Biochemist: The target is nicotinamide-nucleotide adenylyltransferase from Methanobrevibacter: MNKVRGILIGRMQPVHNGHMQIIDKILDEVDEIIIGIGSAQLSHEIKDPFTAGERILMMSQALAERDVDPSRYYIIPMQDINFNAIWVAHVKMITPPFSIVYSGNPLVKQLFSEEGFEVRQPPLYDRLHLSGTEVRKRILNDDNWQELVPDATVKILNEINGVNRLKNLSVKEISDI

The starting minibinder is: SREEALKKTKKALEAAEALLKYLKEETTKLKPELEEMARSGEITEDEMKDAMNFAYDVVDAAADLIFFFIVFVKELQ

Backbone model:
Amino acid sequence: MNKVRGILIGRMQPVHNGHMQIIDKILDEVDEIIIGIGSAQLSHEIKDPFTAGERILMMSQALAERDVDPSRYYIIPMQDINFNAIWVAHVKMITPPFSIVYSGNPLVKQLFSEEGFEVRQPPLYDRLHLSGTEVRKRILNDDNWQELVPDATVKILNEINGVNRLKNLSVKEISDI
Amino acid sequence: SREEALKKTKKALEAAEALLKYLKEETTKLKPELEEMARSGEITEDEMKDAMNFAYDVVDAAADLIFFFIVFVKELQ
Repeated sequence: MNKVRGILIGRMQPVHNGHMQIIDKILDEVDEIIIGIGSAQLSHEIKDPFTAGERILMMSQALAERDVDPSRYYIIPMQDINFNAIWVAHVKMITPPFSIVYSGNPLVKQLFSEEGFEVRQPPLYDRLHLSGTEVRKRILNDDNWQELVPDATVKILNEINGVNRLKNLSVKEISDI
Repeated sequence: SREEALKKTKKALEAAEALLKYLKEETTKLKPELEEMARSGEITEDEMKDAMNFAYDVVDAAADLIFFFIVFVKELQ
């Protein structure tokens, strides 16, 4: 295979403009990008409110809004694996072949470097304003979270009643099962 | 008591917000300094990116702390 593929893994809780900026810059360097939706098994928790399927939909529609050719990307849910020694093998099993890993996470960098992959730092972006935590904080405070995310993310949150979901997850339940 | 816990949590939230503001300000000042060091060859571009991402990780940790306090305040009300 003579296509150059890079991989980027993130939680996307939710997909925000920072993710889209990184992806655009990576696509200037590679033929195709693998977008790993990390912690895919987590949802309906205050720090991880959205399902992997909902995050896949946000990402695919955000890429469509930016006119990214669908042949240039893969969106693949990746659950957490408790055994670091086999994590790279697991990622390779569920993805098309890739040669470049974009990560700033020291463990990810070490694990992939040991397997002979080229590891690059992700392009820098405005992390002071663009983060999943800031988006979720603004949702809870009824602040302007919409300016931090693609229109696709706004649309999907409206469709799934995601603002109410997050607010309800933040409230302590009195009744027990 | 719930009232006492709420007051302490709001005070902790205020302190955490002040810390976040300080960390964001210091990170903003740090960026051009690291970029100049990379330009001059004192550090590599990868070293500059690593340092910036570490500073951002510290900011993110402070933001996560604020997020948990906001949730806790809402639970106590």

Structural biologist: Every structure and binding effect here is a model's prediction, with nothing measured.

Biochemist: Does M52L with D64E make this a weaker binder?

Structural biologist: No, predicted binding is about unchanged. On the binder's second helix, Glu64 keeps aspartate's hydrogen bond to target Thr133. Leu52 only grazes target Leu124, where methionine packed, and binder Lys49 leaves target Gln121. The start remains the running best.

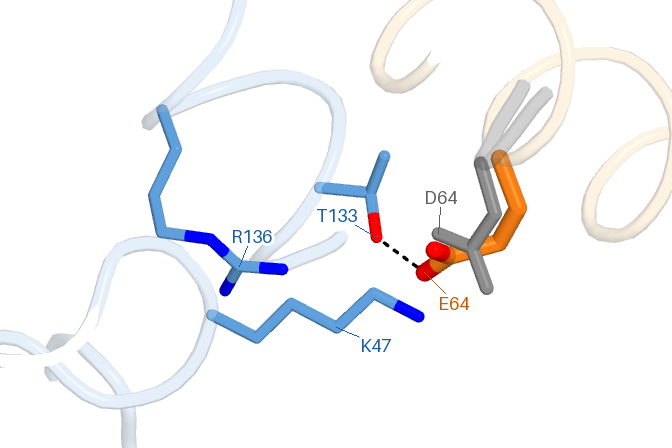
D64E near target Lys47, Thr133 and Arg136, with the old side chain gray, the new one orange and target residues blue. The close-ups each come from a single predicted structure, whose polar contacts are dashed; a bond that most other predictions lack is treated as absent in the text.

Biochemist: Could you check whether K24W with F67M gives the target a stronger partner?

Structural biologist: No, a far weaker one is predicted. Lys24, on the first helix, hydrogen-bonds to target Leu128's backbone, while binder Phe67 nestles among target Ile46, Thr133, Arg136, Lys137 and Leu140. The mutant cannot be placed reliably, and either mutation could be responsible.

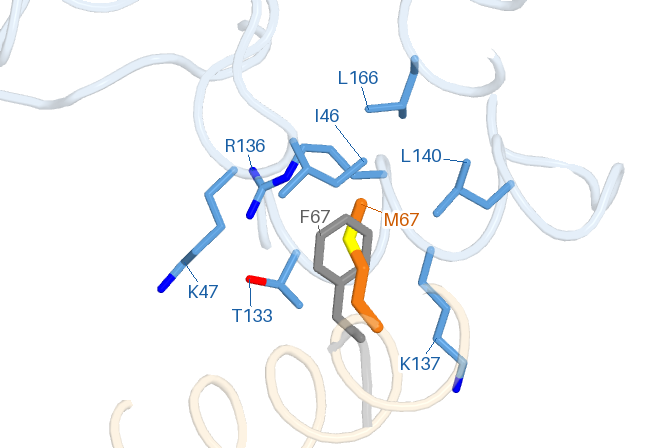
F67M, overlaid on the earlier pose, among target Ile46, Thr133, Arg136, Lys137 and Leu140.

Biochemist: Which binds more tightly, the K74R mutant or the running best?

Structural biologist: The mutant, by prediction. Near the second helix's end, Arg74 keeps lysine's packing and backbone hydrogen bond with target Leu140, adding contact with target Lys167 and a hydrogen bond to Ser170. Its branched guanidinium group probably reaches more partners. K74R is carried forward.

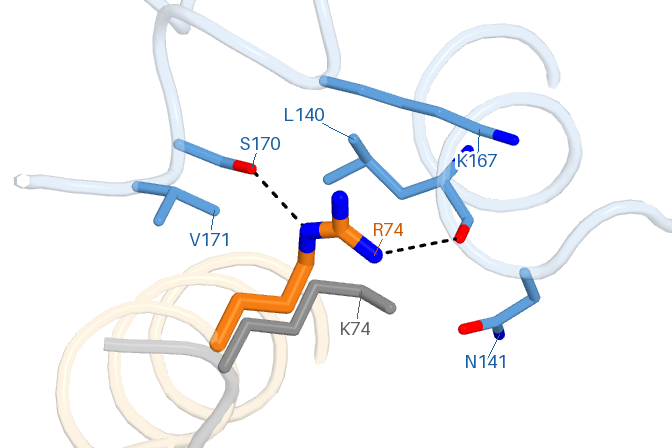
K74R near target Leu140, Lys167 and Ser170.

Biochemist: Weaker or stronger with D60S?

Structural biologist: Neither, as modelled. Binder Asp60's salt bridge with target Arg127 dwindles to a glancing contact, and hydrogen bonds from binder Lys24 and Asp50 also disappear. The contacts don't explain why this costs so little. Asp60 stays.

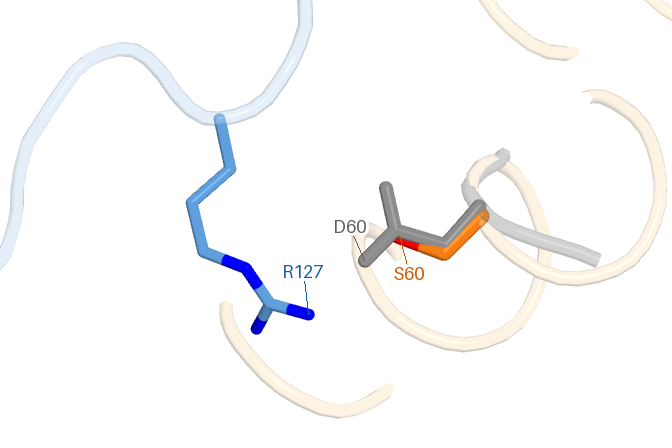
D60S beside target Arg127.

Biochemist: Good or bad for binding: Y56W with D57W?

Structural biologist: Very bad, the predictions say. Binder Tyr56 lies against target Arg127 and Leu128, and binder Asp57 pairs with that arginine's charge. Two tryptophans add bulk and remove the acid, which may be why no dependable arrangement emerges.

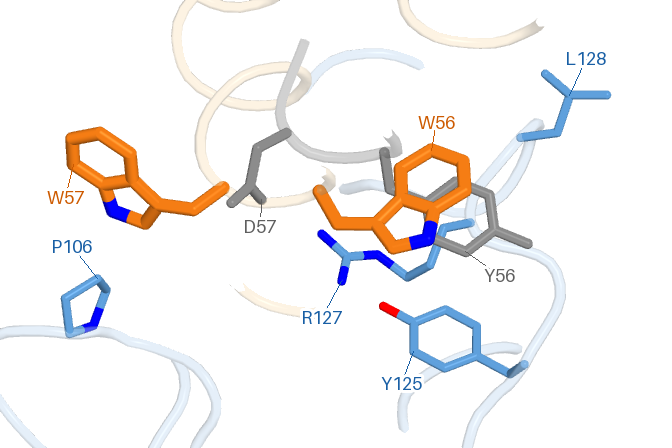
Y56W and D57W near target Tyr125, Arg127 and Leu128.

Biochemist: Is Y56E with F67Q an upgrade?

Structural biologist: No, a large predicted downgrade, with the binder's position left uncertain. Polar side chains replace the rings that cover target Leu128 and the patch around Ile46 and Leu140. Lost hydrophobic packing is a plausible cause, though neither mutation is isolated.

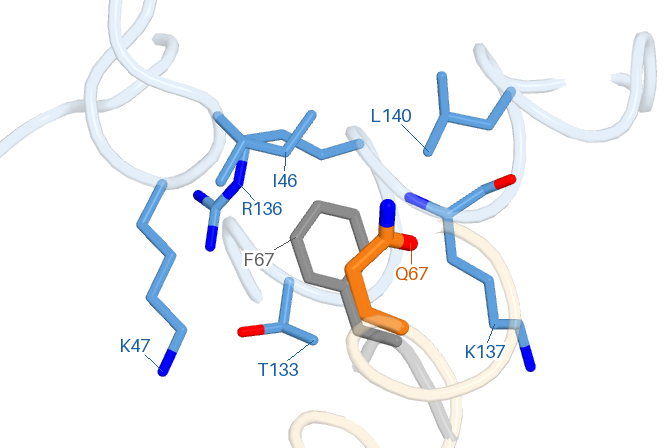
F67Q, overlaid on the earlier pose, among target Ile46, Arg136, Lys137 and Leu140.

Biochemist: Does K24Y with V71L weaken the binder?

Structural biologist: Yes, predicted binding is much weaker. Tyrosine replaces the lysine that bonds to target Leu128's backbone, and leucine enlarges the valine touching target Ile46 and Ser170. Without a trustworthy complex, the contacts can't say which matters.

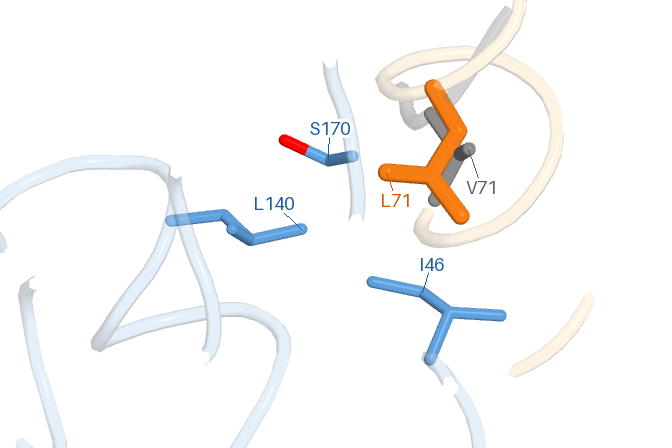
V71L, overlaid on the earlier pose, near target Ile46, Leu140 and Ser170.

Biochemist: Compare D64F with the running best: which binds more tightly?

Structural biologist: The running best is expected to. Phenylalanine cannot make binder Asp64's hydrogen bond to target Thr133, and the mutant's placement is unclear. Since glutamate kept that bond and was tolerated, this position seems to suit a hydrogen-bond acceptor.

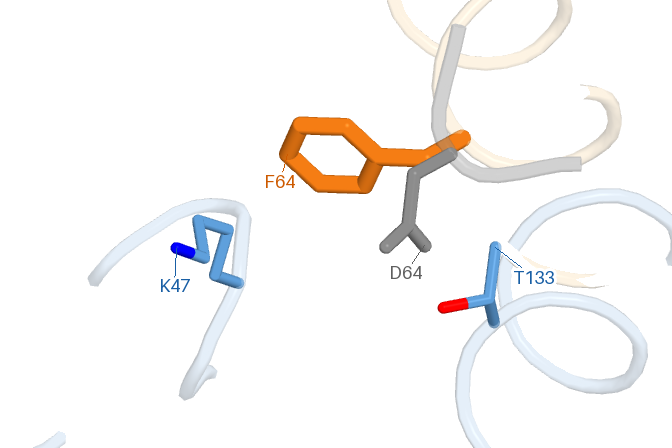
D64F near target Lys47 and Thr133.

Biochemist: Weaker or stronger: the binder with K49R and D57N?

Structural biologist: Weaker in the model, with no convincing fit. Binder Lys49 rests on target Leu124, and binder Asp57 forms a salt bridge with target Arg127. Asparagine's lack of charge could be the trouble, but arginine at 49 may contribute.

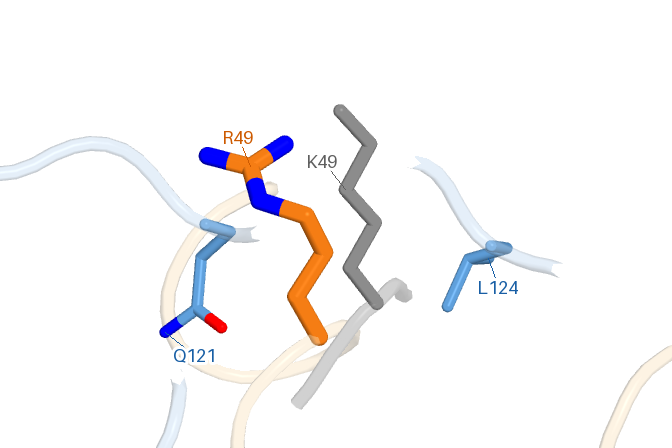
K49R near target Gln121 and Leu124.

Biochemist: Is R74Y good or bad for binding?

Structural biologist: Bad, as computed. Tyr74 leans on target Ser170 and Val171 but loses arginine's hydrogen bonds to Leu140 and Ser170, which ring packing apparently cannot replace. Binder Val71 also leaves target Ser170, while binder Phe67 gains target Lys47.

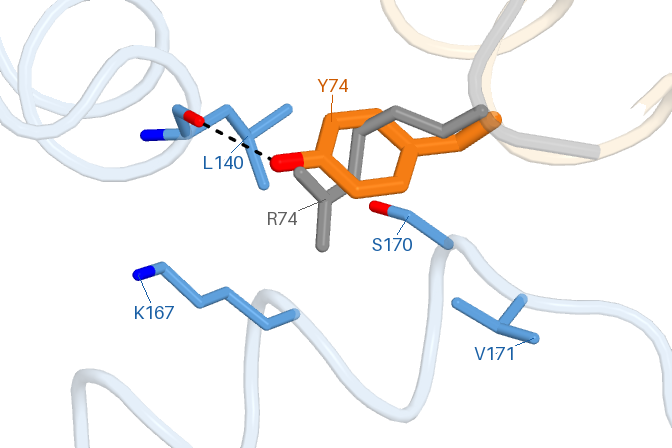
R74Y near target Leu140, Lys167, Ser170 and Val171.

Biochemist: Is D57S an upgrade?

Structural biologist: No, a predicted downgrade. Short, neutral serine cannot keep the salt bridge to target Arg127, and the binding geometry becomes doubtful. The same swap was tolerated at binder position 60, so Asp57 looks like the more important acid.

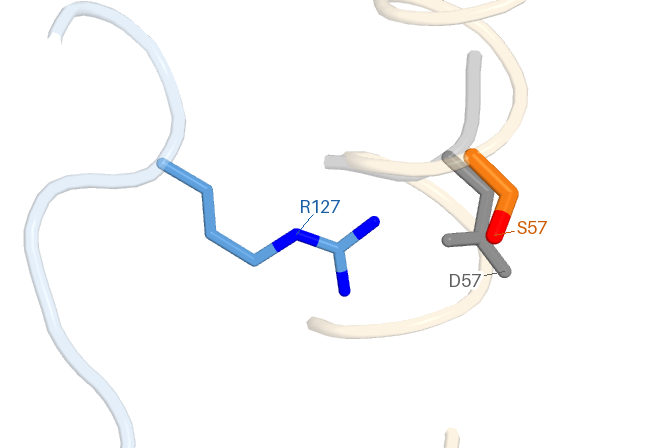
D57S beside target Arg127.

Biochemist: Does K49Y with D60G make a weaker binder?

Structural biologist: Yes, weaker by prediction. Tyr49 packs against target Leu124 as lysine did, while Gly60 gives up the bridge to target Arg127. Serine lost that bridge harmlessly, so glycine may be loosening the helix, or the tyrosine may fit less well.

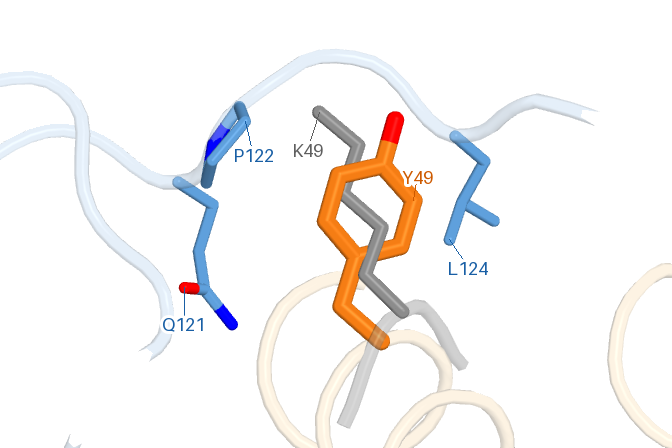
K49Y near target Gln121, Pro122 and Leu124.

Biochemist: Would E75N give the target a stronger partner?

Structural biologist: No, an equivalent one is predicted. Binder Glu75 only brushes target Ser170, whereas asparagine hydrogen-bonds to the backbones of target Ser170 and Lys172 and touches Val171. These extra contacts bring no evident benefit, so Glu75 stays.

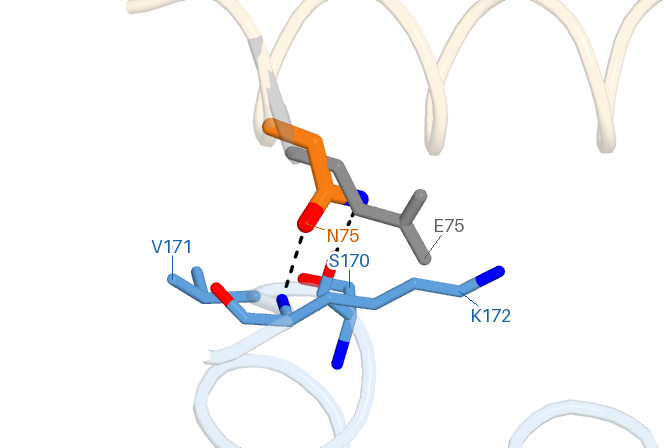
E75N near target Ser170, Val171 and Lys172.

Biochemist: Which holds the target more tightly, T27K or the running best?

Structural biologist: The running best, by a wide predicted margin. Thr27, on the binder's first helix, sits against target Leu128. A long, charged lysine probably suits that nonpolar contact poorly, and the mutant finds no clear docking position.

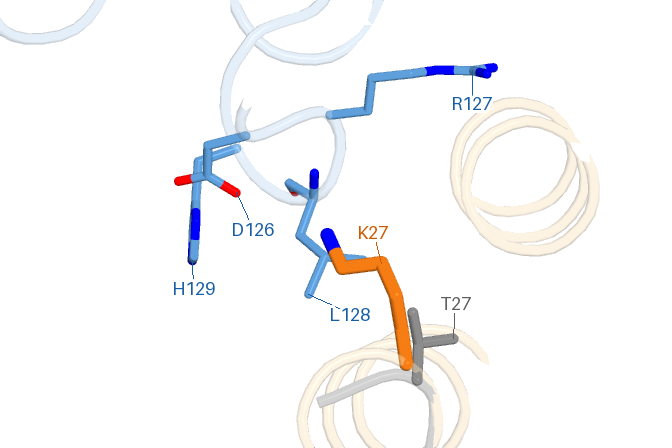
T27K, overlaid on the earlier pose, near target Asp126, Arg127, Leu128 and His129.

Biochemist: Weaker or stronger with K8A and F68D?

Structural biologist: Much stronger, as modelled. Neither original residue steadily touches the target, nor does Ala8 on the first helix, but Asp68 forms a salt bridge with target Lys47. Binder Phe67 also gains Lys47, and binder Glu17 pairs with target Lys137. Charge pairing plausibly helps, though the two mutations' effects aren't separated. Both join the running best.

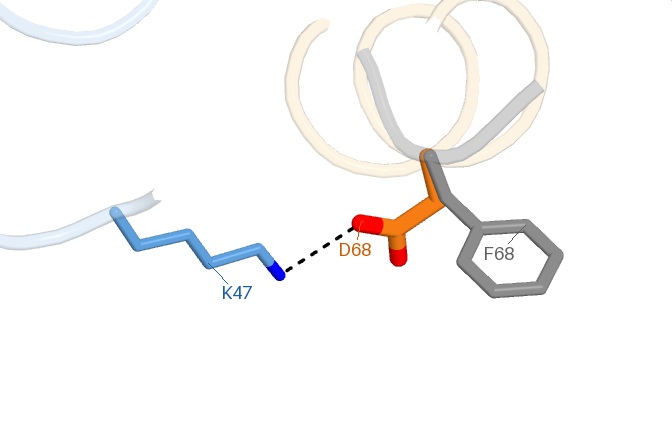
F68D beside target Lys47.

Biochemist: Good or bad for binding: I66E with F72R?

Structural biologist: Good, by prediction. Binder Ile66 merely rested against target Lys137; Glu66 forms a salt bridge with it, taking over from binder Glu17. Position 72 has no lasting target contact before or after. The new pairing may be better placed, but credit goes to the mutations together, and both are kept.

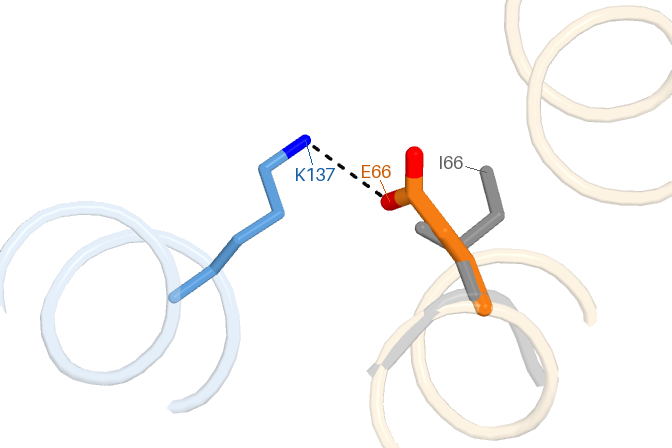
I66E beside target Lys137.

Biochemist: Is Y56F with R74W an upgrade?

Structural biologist: No, a computed downgrade. Phe56 retains tyrosine's contacts with target Arg127 and Leu128. Trp74 lies against target Leu140, Lys167 and Ser170 without arginine's hydrogen bonds. That echoes R74Y, although losing Tyr56's hydroxyl could also matter.

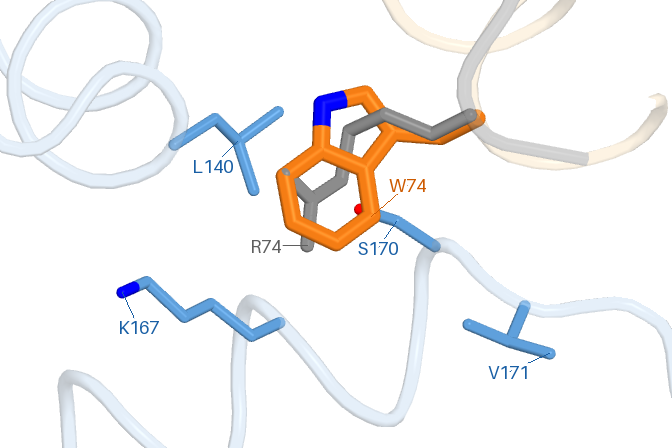
R74W near target Leu140, Lys167 and Ser170.

Biochemist: Does V71Y with E75L weaken binding?

Structural biologist: No, it is predicted to stay about the same. Tyr71 keeps valine's contact with target Ile46 and adds Ser170, while Leu75 settles against that serine, which glutamate only skimmed. This edge seems tolerant, and neither mutation is kept.

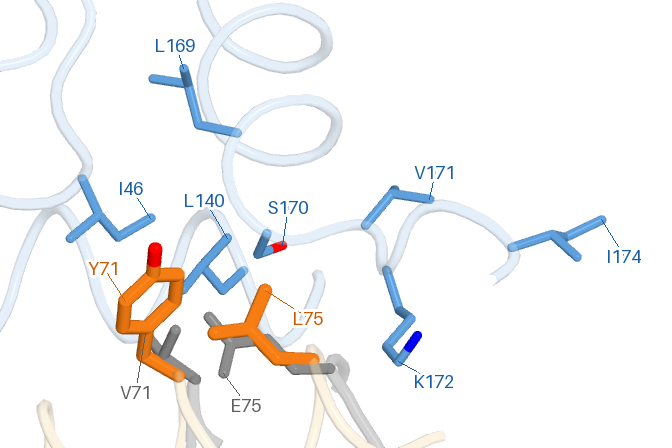
V71Y and E75L near target Ile46, Ser170, Val171 and Lys172.

Biochemist: Which design comes out best overall?

Structural biologist: The one carrying K8A, I66E, F68D, F72R and K74R, predicted to bind far better than the start, with a confidently modelled interface: SREEALKATKKALEAAEALLKYLKEETTKLKPELEEMARSGEITEDEMKDAMNFAYDVVDAAADLEFDFIVRVRELQ

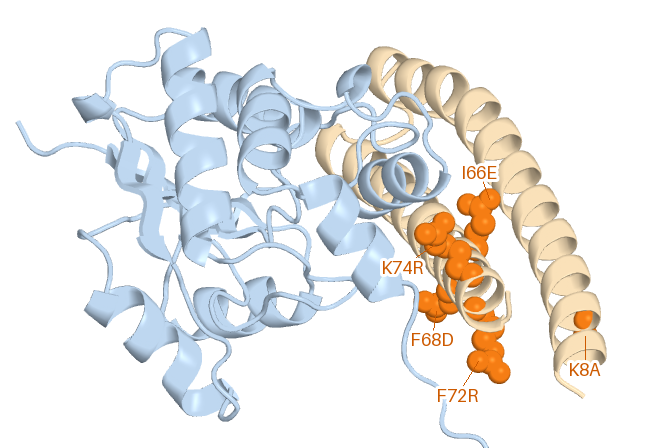
The whole final complex, with the target pale blue, the binder pale orange and side chains that differ from the start as orange spheres.

Biochemist: So what does this target want from a binder?

Structural biologist: The predictions favor a helix that presents acids to the target's basic residues: binder Asp57 to Arg127, Glu66 to Lys137 and Asp68 to Lys47, though the last two arrived alongside other mutations. They also favor hydrogen bonds, from an acid at binder position 64 to target Thr133, and from arginine at 74 to target Leu140 and Ser170.

For packing, the favored design keeps aromatic rings at binder positions 56 and 67, the first against target Arg127 and Leu128 and the second in the patch around Ile46 and Leu140. Binder Lys24 and the small Thr27 meet target Leu128 from the first helix.

The predictions argue against serine at binder position 57, lysine at 27 and aromatic rings at 64 or 74, and paired mutations suggest caution about replacing Lys24, Tyr56 or Phe67. Position 60 tolerates serine, and extra contacts at 75 bring no predicted gain.